The target is a MerR family transcriptional regulator from Pedobacter, possibly just one domain of it.

Target sequence: METEHLVPLEIFCLYNEVEISFIYRLHEFGIVNVFKIAQQDYLLKDELADLEKMIRLHQELEINLEGLHAIKGLLEQIAILKIELKMPITAIFPDLILHN

Starting nanobody, numbered sequentially along the chain: QVQLVESGGGLVQAGDSLRLACAASGITAGIKIMGWFRQAPGKEREYIARIELFDGKTYYADSVKGRYTISRDNAKNTAYLQMNSLKPEDTANYYCAALRILGVFSPGDVKVYWGQGTQVTVSS

Predicted starting complex, target first:
């Protein structure tokens, strides 16, 4: 796995002023992926914007981790349904990933 | 990055069975759905089947219902398409697809990855 798509977990936590243990808890609830490479932990760059919004929901709106998990699951189902509605009989799947 | 590689295609006779495999590699975290499509020469790509990875629910196009079965082996990061009672009409290039969701707040968090395809030819 190329590290150019990754951010060290410690750097993210320092920048965002959050405890590393909190990110591990988010990982346990399926909210963010954590990758271990050579005994170091990393986050995907592509997930950081979403993760930062989840952190804000927790900190500012006091949504607990179970609530964040539910929110993520419901929004994922909405994303899947939107794709299914755009799948005509001919199934034009690739047109969804590059333009939004 | 996700790479999908299909295998198991070939030339068979009507009534035969084939099992296609799609191996996922690279950064596979976030893959929520895997599916199969096919494209015959001169025709548009046709949806065949998909499997939702969390609960294992499967869905099939009417054209293959009852004859095809989709499954997944999580330990191998591989999806399978078992094709039974093959007909000449099933002749096509078969493509694996994976839907990857890394976030829920922007459209860029959702990506679809495609394999290169594997040819299935069914002779009468």
């Amino acid at each position: 796995m190329e590290t150019e798509h990754l951010v060290p977990l410690e750097i993210f936590c320092l920048y965002n002023e959050v405890e590393i243990s909190f990110i591990y808890r988010l990982h346990e609830f399926g909210i963010v992926n954590v990758f271990k490479i050579a005994q170091q932990d990393y986050l995907l760059k592509d997930e950081l914007a979403d993760l930062e919004k989840m952190i804000r929901l927790h900190q500012e709106l006091e949504i607990n981790l179970e609530g964040l998990h539910a929110i993520k699951g419901l929004l994922e189902q909405i994303a899947i349904l939107k794709i299914e509605l755009k799948m005509p009989i001919t199934a034009i799947f690739p047109d969804l990933i590059l333009h939004n | 990055q996700v790479q999908l590689v299909e295998s198991g295609g070939g030339l068979v006779q009507a009534g035969d069975s084939l099992r296609l495999a799609c191996a996922a590699s690279g950064i596979t975290a976030g893959i929520k759905i895997m599916g199969w499509f096919r494209q015959a020469p001169g025709k548009e790509r046709e949806y065949i089947a998909r499997i939702e990875l969390f609960d294992g629910k499967t869905y099939y196009a009417d054209s293959v219902k009852g004859r095809y079965t989709i499954s997944r082996d999580n330990a191998k990061n591989t999806a399978y398409l078992q094709m039974n009672s093959l007909k000449p009409e099933d002749t096509a290039n078969y493509y694996c697809a994976a839907l990857r969701i890394l976030g829920v707040f922007s459209p860029g968090d959702v990506k679809v990855y495609w394999g290169q395809g594997t040819q299935v030819t069914v002779s009468s």

All structures and binding effects here are computed rather than measured, and may be mistaken.

What happens with lysine in place of the binder's Arg50, in CDR2, and aspartate in place of Ser106, in CDR3? The result is a predicted gain, so this mutant becomes the reference, the design that the next mutant is built on and compared with. Lys50 keeps arginine's salt bridge to the target's Glu84, while Asp106 adds a backbone hydrogen bond to the target's Lys53. The whole binder also shifts, so neither substitution can take the credit alone.

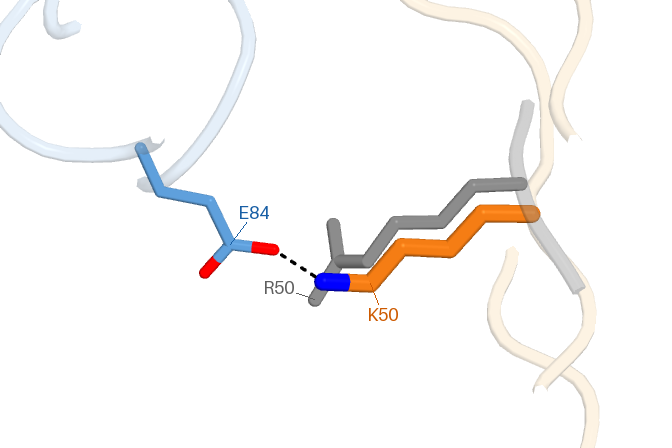
Lysine (orange) in place of the binder's Arg50 (gray), with the target's Glu84 (blue). Only one of the repeated predictions is pictured each time, with dashes for its possible hydrogen bonds; the text goes by what most predictions agree on, which may be fewer bonds.

How does tyrosine do in place of Val112, in CDR3? It ranks worse, and valine stays. Valine only grazes the target's Ile83, and the larger ring merely brushes Ile83 and Met87. The binder moves and loses its hydrogen bond from Asp106, suggesting that the extra bulk disturbs the fit.

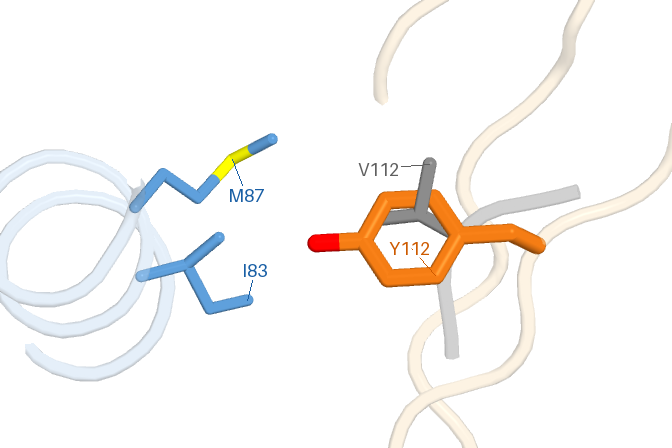
Tyrosine in place of the binder's Val112, with the target's Ile83 and Met87.

What about tyrosine in place of Leu99 and aspartate in place of Gly103, both in CDR3? The pair is predicted to impair binding and is dropped. Leucine lies against the target's Ile80 and Ile83, but tyrosine keeps only Ile83. Asp103 forms a salt bridge with the target's Lys53 at the price of sitting beside the like-charged Asp50. The binder also shifts, breaking the bridge from its Lys50 to Glu84.

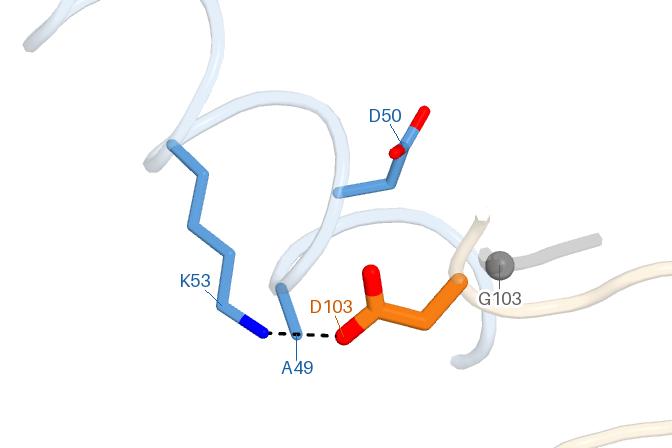
Aspartate in place of the binder's Gly103, with the target's Ala49, Asp50 and Lys53.

What does phenylalanine do in place of Asp106? Predicted binding is about the same, and the reference keeps aspartate. Both residues make a backbone hydrogen bond to the target's Lys53, which may explain why such different side chains serve equally well.

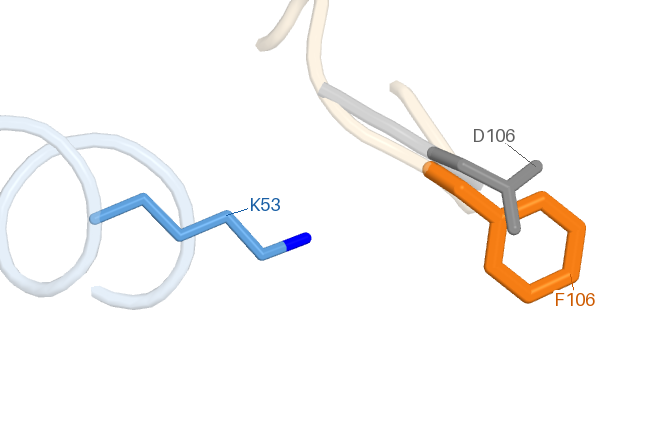
Phenylalanine in place of the binder's Asp106, with the target's Lys53.

What follows from asparagine in place of Gly30, in CDR1, and isoleucine in place of Leu99? This mutant is expected to be a stronger binder and becomes the reference. Glycine had no lasting contact, whereas asparagine's amide hydrogen-bonds to the target's Asn33 and Glu47. Ile99 trades the target's Ile80 for Met87 while keeping Ile83, and the binder's Val112 settles against Ile83 and Met87. Either the polar bonds or the hydrophobic packing could be responsible.

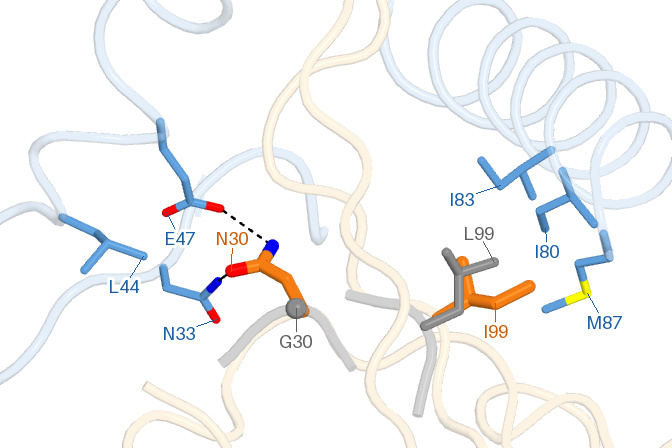
Asparagine and isoleucine in place of the binder's Gly30 and Leu99, with the target's Asn33, Glu47, Ile80, Ile83 and Met87.

How does tyrosine in place of Val112 fare in this background? It gives a predicted loss and is set aside. Valine now rests on the target's Ile83 and Met87, while tyrosine holds only Ile83. In both backgrounds, the compact side chain seems the better fit.

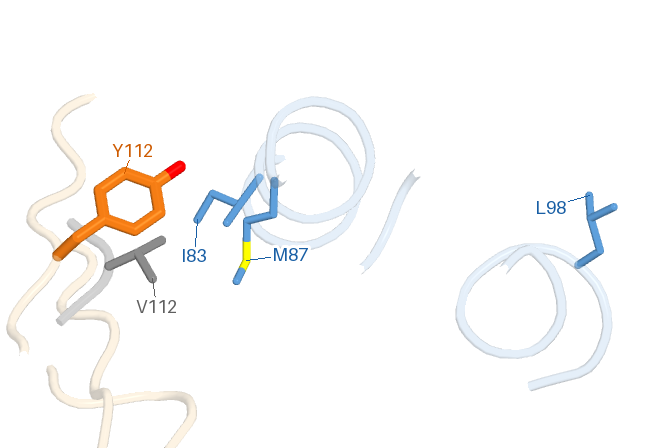
Tyrosine in place of the binder's Val112, with the target's Ile83, Met87 and Leu98.

What is the effect of histidine in place of Lys32, in CDR1? It ranks far worse, with no reliable bound structure, so lysine remains. Lys32 lies against the target's Glu76 and forms a salt bridge with it. Histidine is shorter and mostly uncharged at neutral pH, so it probably cannot sustain that pairing.

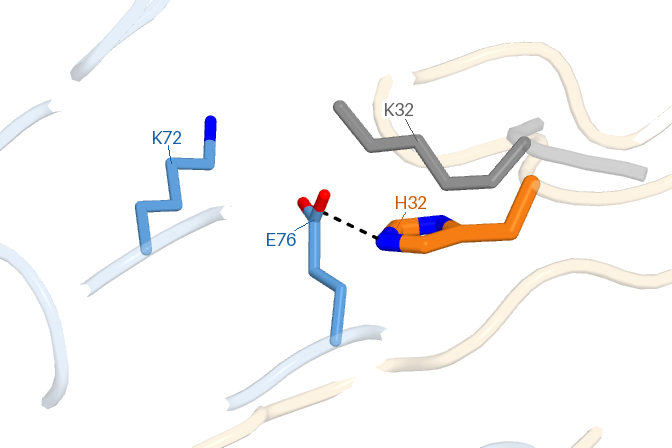
Histidine in place of the binder's Lys32, with the target's Lys72 and Glu76.

And threonine in place of Val110, in CDR3? This substitution is predicted to boost binding and joins the reference. Threonine has nearly valine's shape, with a hydroxyl replacing one methyl, and it touches the target's Ile83 just as valine did. The hydrogen bond from the binder's Asp106 disappears, and the contacts do not explain the gain.

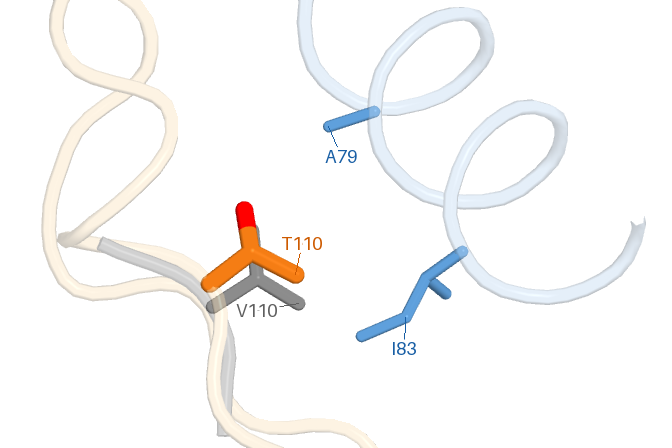
Threonine in place of the binder's Val110, with the target's Ala79 and Ile83.

What comes of tyrosine in place of Lys32 with isoleucine in place of Val104, in CDR3? The predicted loss is large, and the mutant, whose placement on the target is uncertain, is discarded. Tyrosine has no positive charge to offer the target's Glu76, and isoleucine adds bulk where valine meets Leu75 and Glu76. The histidine result makes the missing lysine a plausible cause, though isoleucine may contribute.

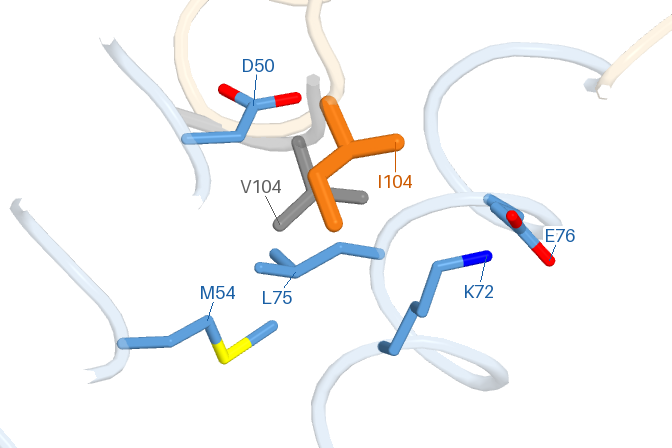
Isoleucine in place of the binder's Val104, with the target's Asp50, Lys72, Leu75 and Glu76.

How about tryptophan in place of Ile99 and arginine in place of Phe105, in CDR3? This is expected to be a much weaker binder, with no dependable model of the complex, and the reference stands. Phe105 nestles among the target's helical residues Asp50, Lys53, Met54, Leu57 and Leu75. Arginine would bring charge into this partly hydrophobic site, while tryptophan may be too big for isoleucine's spot on Ile80 and Ile83.

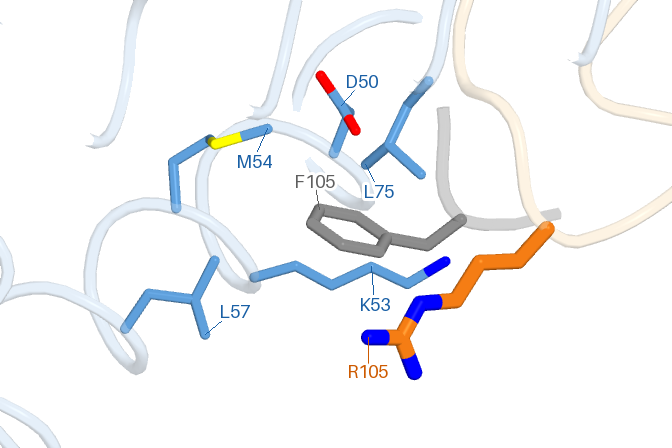
Arginine in place of the binder's Phe105, with the target's Asp50, Lys53, Met54, Leu57 and Leu75.

What happens with threonine in place of Leu102, in CDR3? It ranks better and is carried forward. Leucine simply leans on the target's Asp46, whereas threonine also hydrogen-bonds to that residue's backbone. The binder's Arg100 gains a salt bridge to Asp46, and its Val104 reaches the target's Lys72. A smaller, polar side chain appears to suit this acidic stretch of helix.

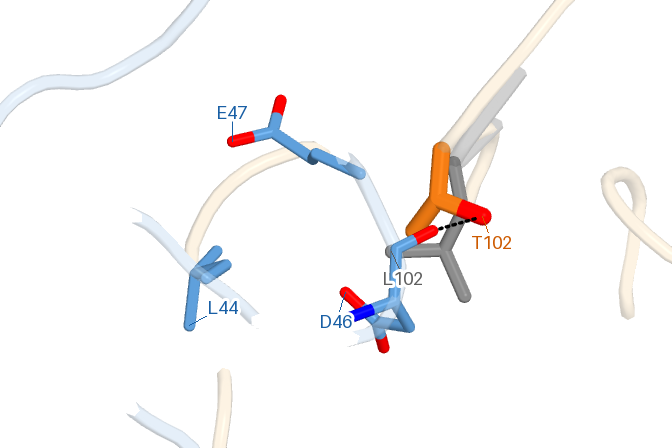
Threonine in place of the binder's Leu102, with the target's Leu44, Asp46 and Glu47.

What about histidine in place of Ile101, in CDR3, and lysine in place of Phe105? Together they are predicted to diminish binding sharply, leaving the binding mode unresolved, and neither is kept. Ile101 lies on the target's Glu76 and Ile80, and Phe105 covers Met54, Leu57 and Leu75. Both substitutions put polar groups where hydrophobic ones sat, so either could be costly.

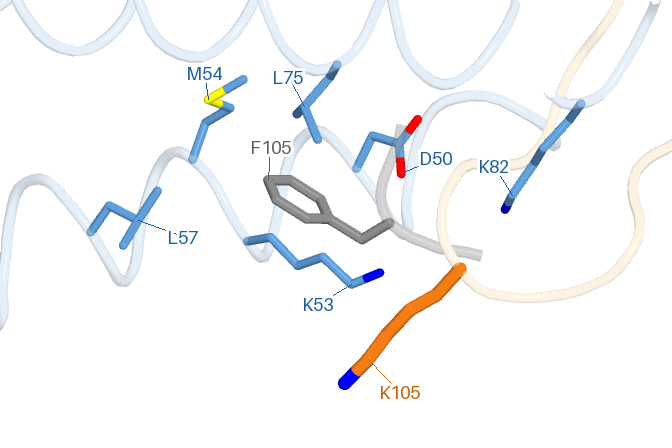
Lysine in place of the binder's Phe105, with the target's Asp50, Lys53, Met54, Leu57 and Leu75.

How does methionine do in place of Phe105? It is predicted to impair binding, so phenylalanine stays. Methionine still touches the target's Lys53 and Met54 but loses Leu57 and Leu75. A backbone hydrogen bond to Asp50 and a new salt bridge from the binder's Asp106 to Lys53 do not compensate. Hydrophobicity alone seems insufficient here without the breadth of the ring.

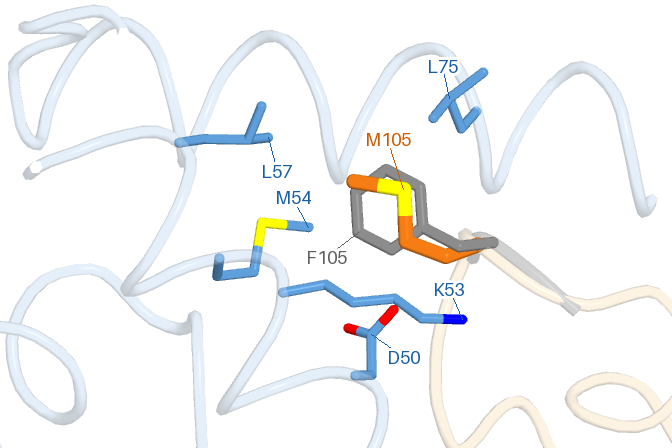
Methionine in place of the binder's Phe105, with the target's Lys53, Met54, Leu57 and Leu75.

What does aspartate do in place of Thr102? The mutant ranks about level with the reference, which keeps threonine. Aspartate stays against the target's Asp46, but loses the hydrogen bond and brings two negative charges together. That bond therefore looks dispensable, and small size or polarity may be what counts.

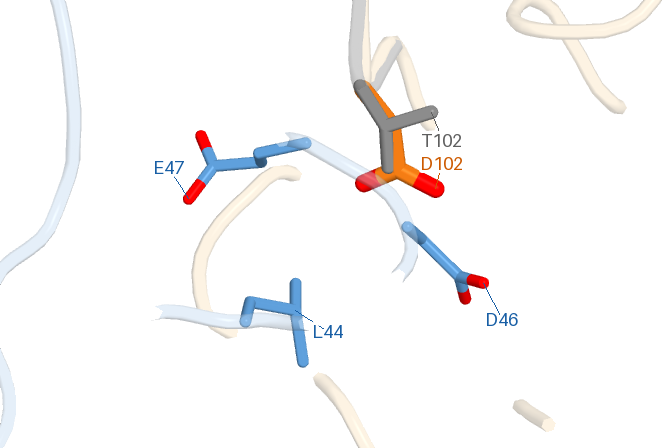
Aspartate in place of the binder's Thr102, with the target's Leu44, Asp46 and Glu47.

What follows from leucine in place of Thr102 and aspartate in place of Thr110? The outcome is a large predicted loss, and both threonines remain. Leu102 gives up the hydrogen bond to the target's Asp46, and Asp110 leaves Ala79 and Ile83, where threonine rested. Leucine is already known to rank below threonine, and a charge beside those nonpolar residues probably adds to the cost.

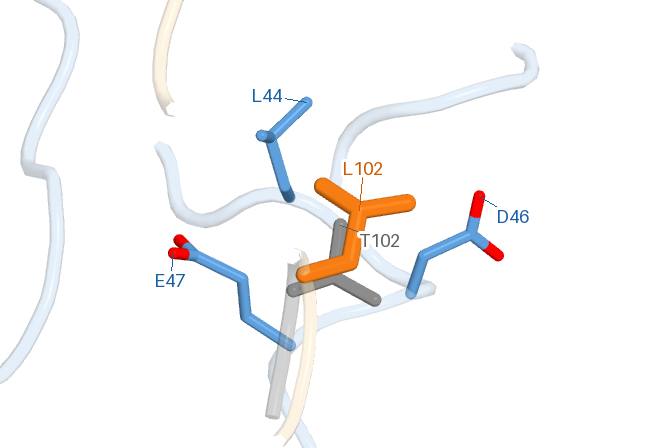
Leucine in place of the binder's Thr102, with the target's Leu44, Asp46 and Glu47.

And lysine in place of Ile27, in CDR1, with histidine in place of Phe105? This mutant ranks much worse and is dropped. Lys27 keeps the target's His5 but exchanges contact with Leu44 for a salt bridge to Asp46. His105 hydrogen-bonds to the target's Asp50 and touches Lys53, yet loses Met54, Leu57 and Leu75. The new polar bonds apparently cannot repay the lost hydrophobic packing.

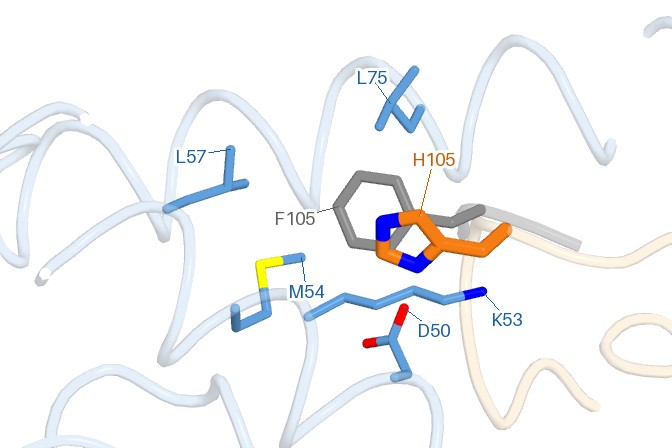
Histidine in place of the binder's Phe105, with the target's Asp50, Lys53, Met54, Leu57 and Leu75.

What is the effect of proline in place of Val104? It is predicted to diminish binding greatly, and valine is retained. Proline still meets the target's Leu75 and Glu76, but loses Lys72 and the backbone hydrogen bond to Asp50. Having no backbone NH, it cannot donate such a bond, which is a likely reason, and its rigid ring may also distort the loop.

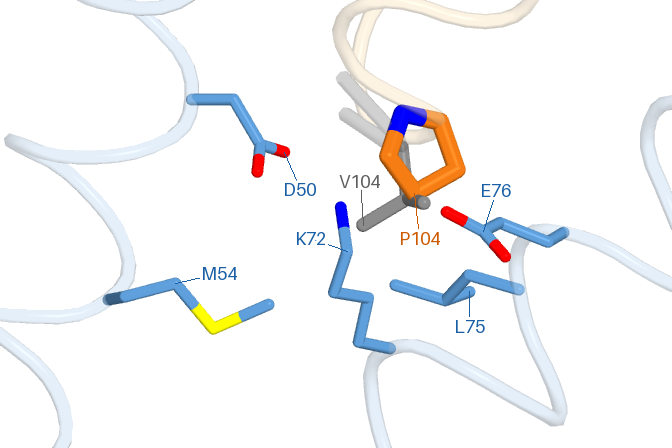
Proline in place of the binder's Val104, with the target's Asp50, Lys72, Leu75 and Glu76.

What comes of leucine in place of both Asn30 and Val104? This is expected to be a weaker binder, so the reference is unchanged. Leu30 lies against the target's Leu44 and Glu47 but cannot make asparagine's hydrogen bonds to Asn33 and Glu47. Leu104 preserves valine's contacts, although the nearby Thr102 loses its bond to the target's Asp46. Missing polar bonds may be the cause, but the two substitutions cannot be separated.

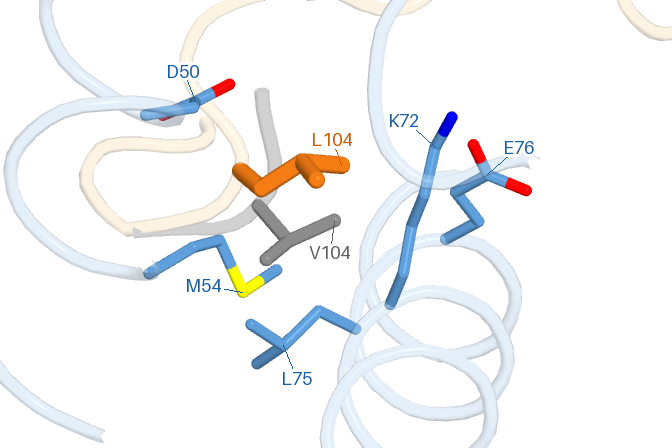
Leucine in place of the binder's Val104, with the target's Asp50, Lys72, Leu75 and Glu76.

How does glutamine fare in place of Thr110? It ranks worse and is not adopted. Glutamine touches the target's Ala79 and Ile83 as threonine does, but the binder's Val112 loses Ile83 and its Val104 loses Lys72. The longer side chain may unsettle the rest of the loop.

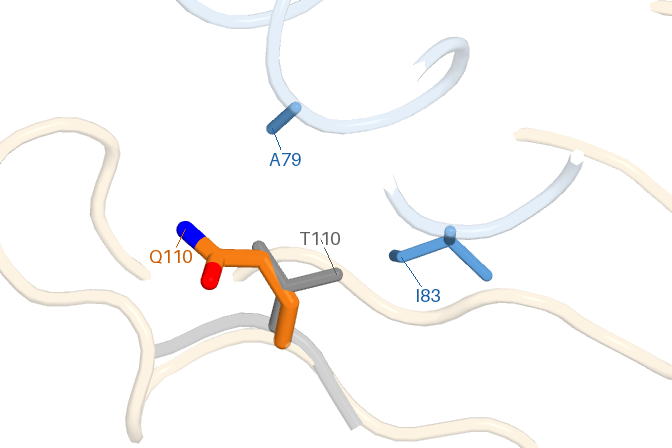
Glutamine in place of the binder's Thr110, with the target's Ala79 and Ile83.

The best design overall carries Asn30, Lys50, Ile99, Thr102, Asp106 and Thr110. It ranks far better than the starting nanobody, and its interface is modelled with confidence.

Final sequence: QVQLVESGGGLVQAGDSLRLACAASGITANIKIMGWFRQAPGKEREYIAKIELFDGKTYYADSVKGRYTISRDNAKNTAYLQMNSLKPEDTANYYCAAIRITGVFDPGDTKVYWGQGTQVTVSS

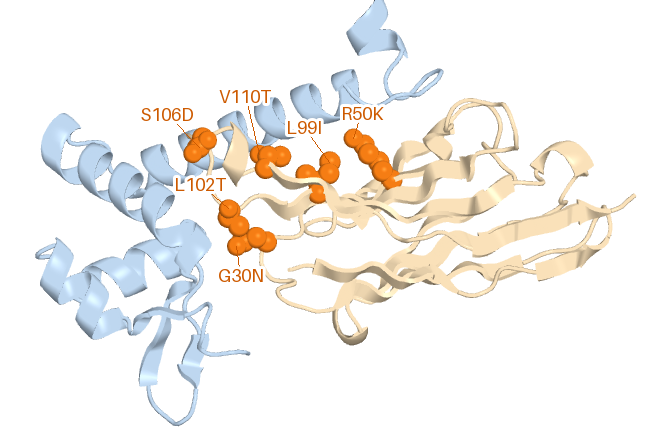
The final complex, with the target in pale blue, the binder in pale orange and the side chains that differ from the start as orange spheres.

For this target, the predictions favor a CDR3 that fits closely against the helices. The binder's position 105 does best with phenylalanine, spanning the target's Met54, Leu57 and Leu75. Position 104 favors valine, with a backbone free to hydrogen-bond to the target's Asp50. Compact side chains at 99, 101, 110 and 112, here two isoleucines, threonine and valine, cover the target's Ala79, Ile80, Ile83 and Met87.

Around that core, the predictions favor polar partners for the target's acidic residues: the binder's Lys32 for Glu76 and a small polar residue at 102 beside Asp46. Asn30 bonding to the target's Asn33 and Glu47, and Lys50 pairing with Glu84, also belong to the best design, though neither is tested alone. Position 106 accepts either aspartate or phenylalanine.

The predictions argue against removing the charge at 32, placing proline at 104, tyrosine at 112 or glutamine at 110, and replacing Phe105. Large rings at 99 and aspartate at 110 are also suspect, though they appear only in double mutants. An added salt bridge or hydrogen bond is not expected to help when it costs the hydrophobic fit.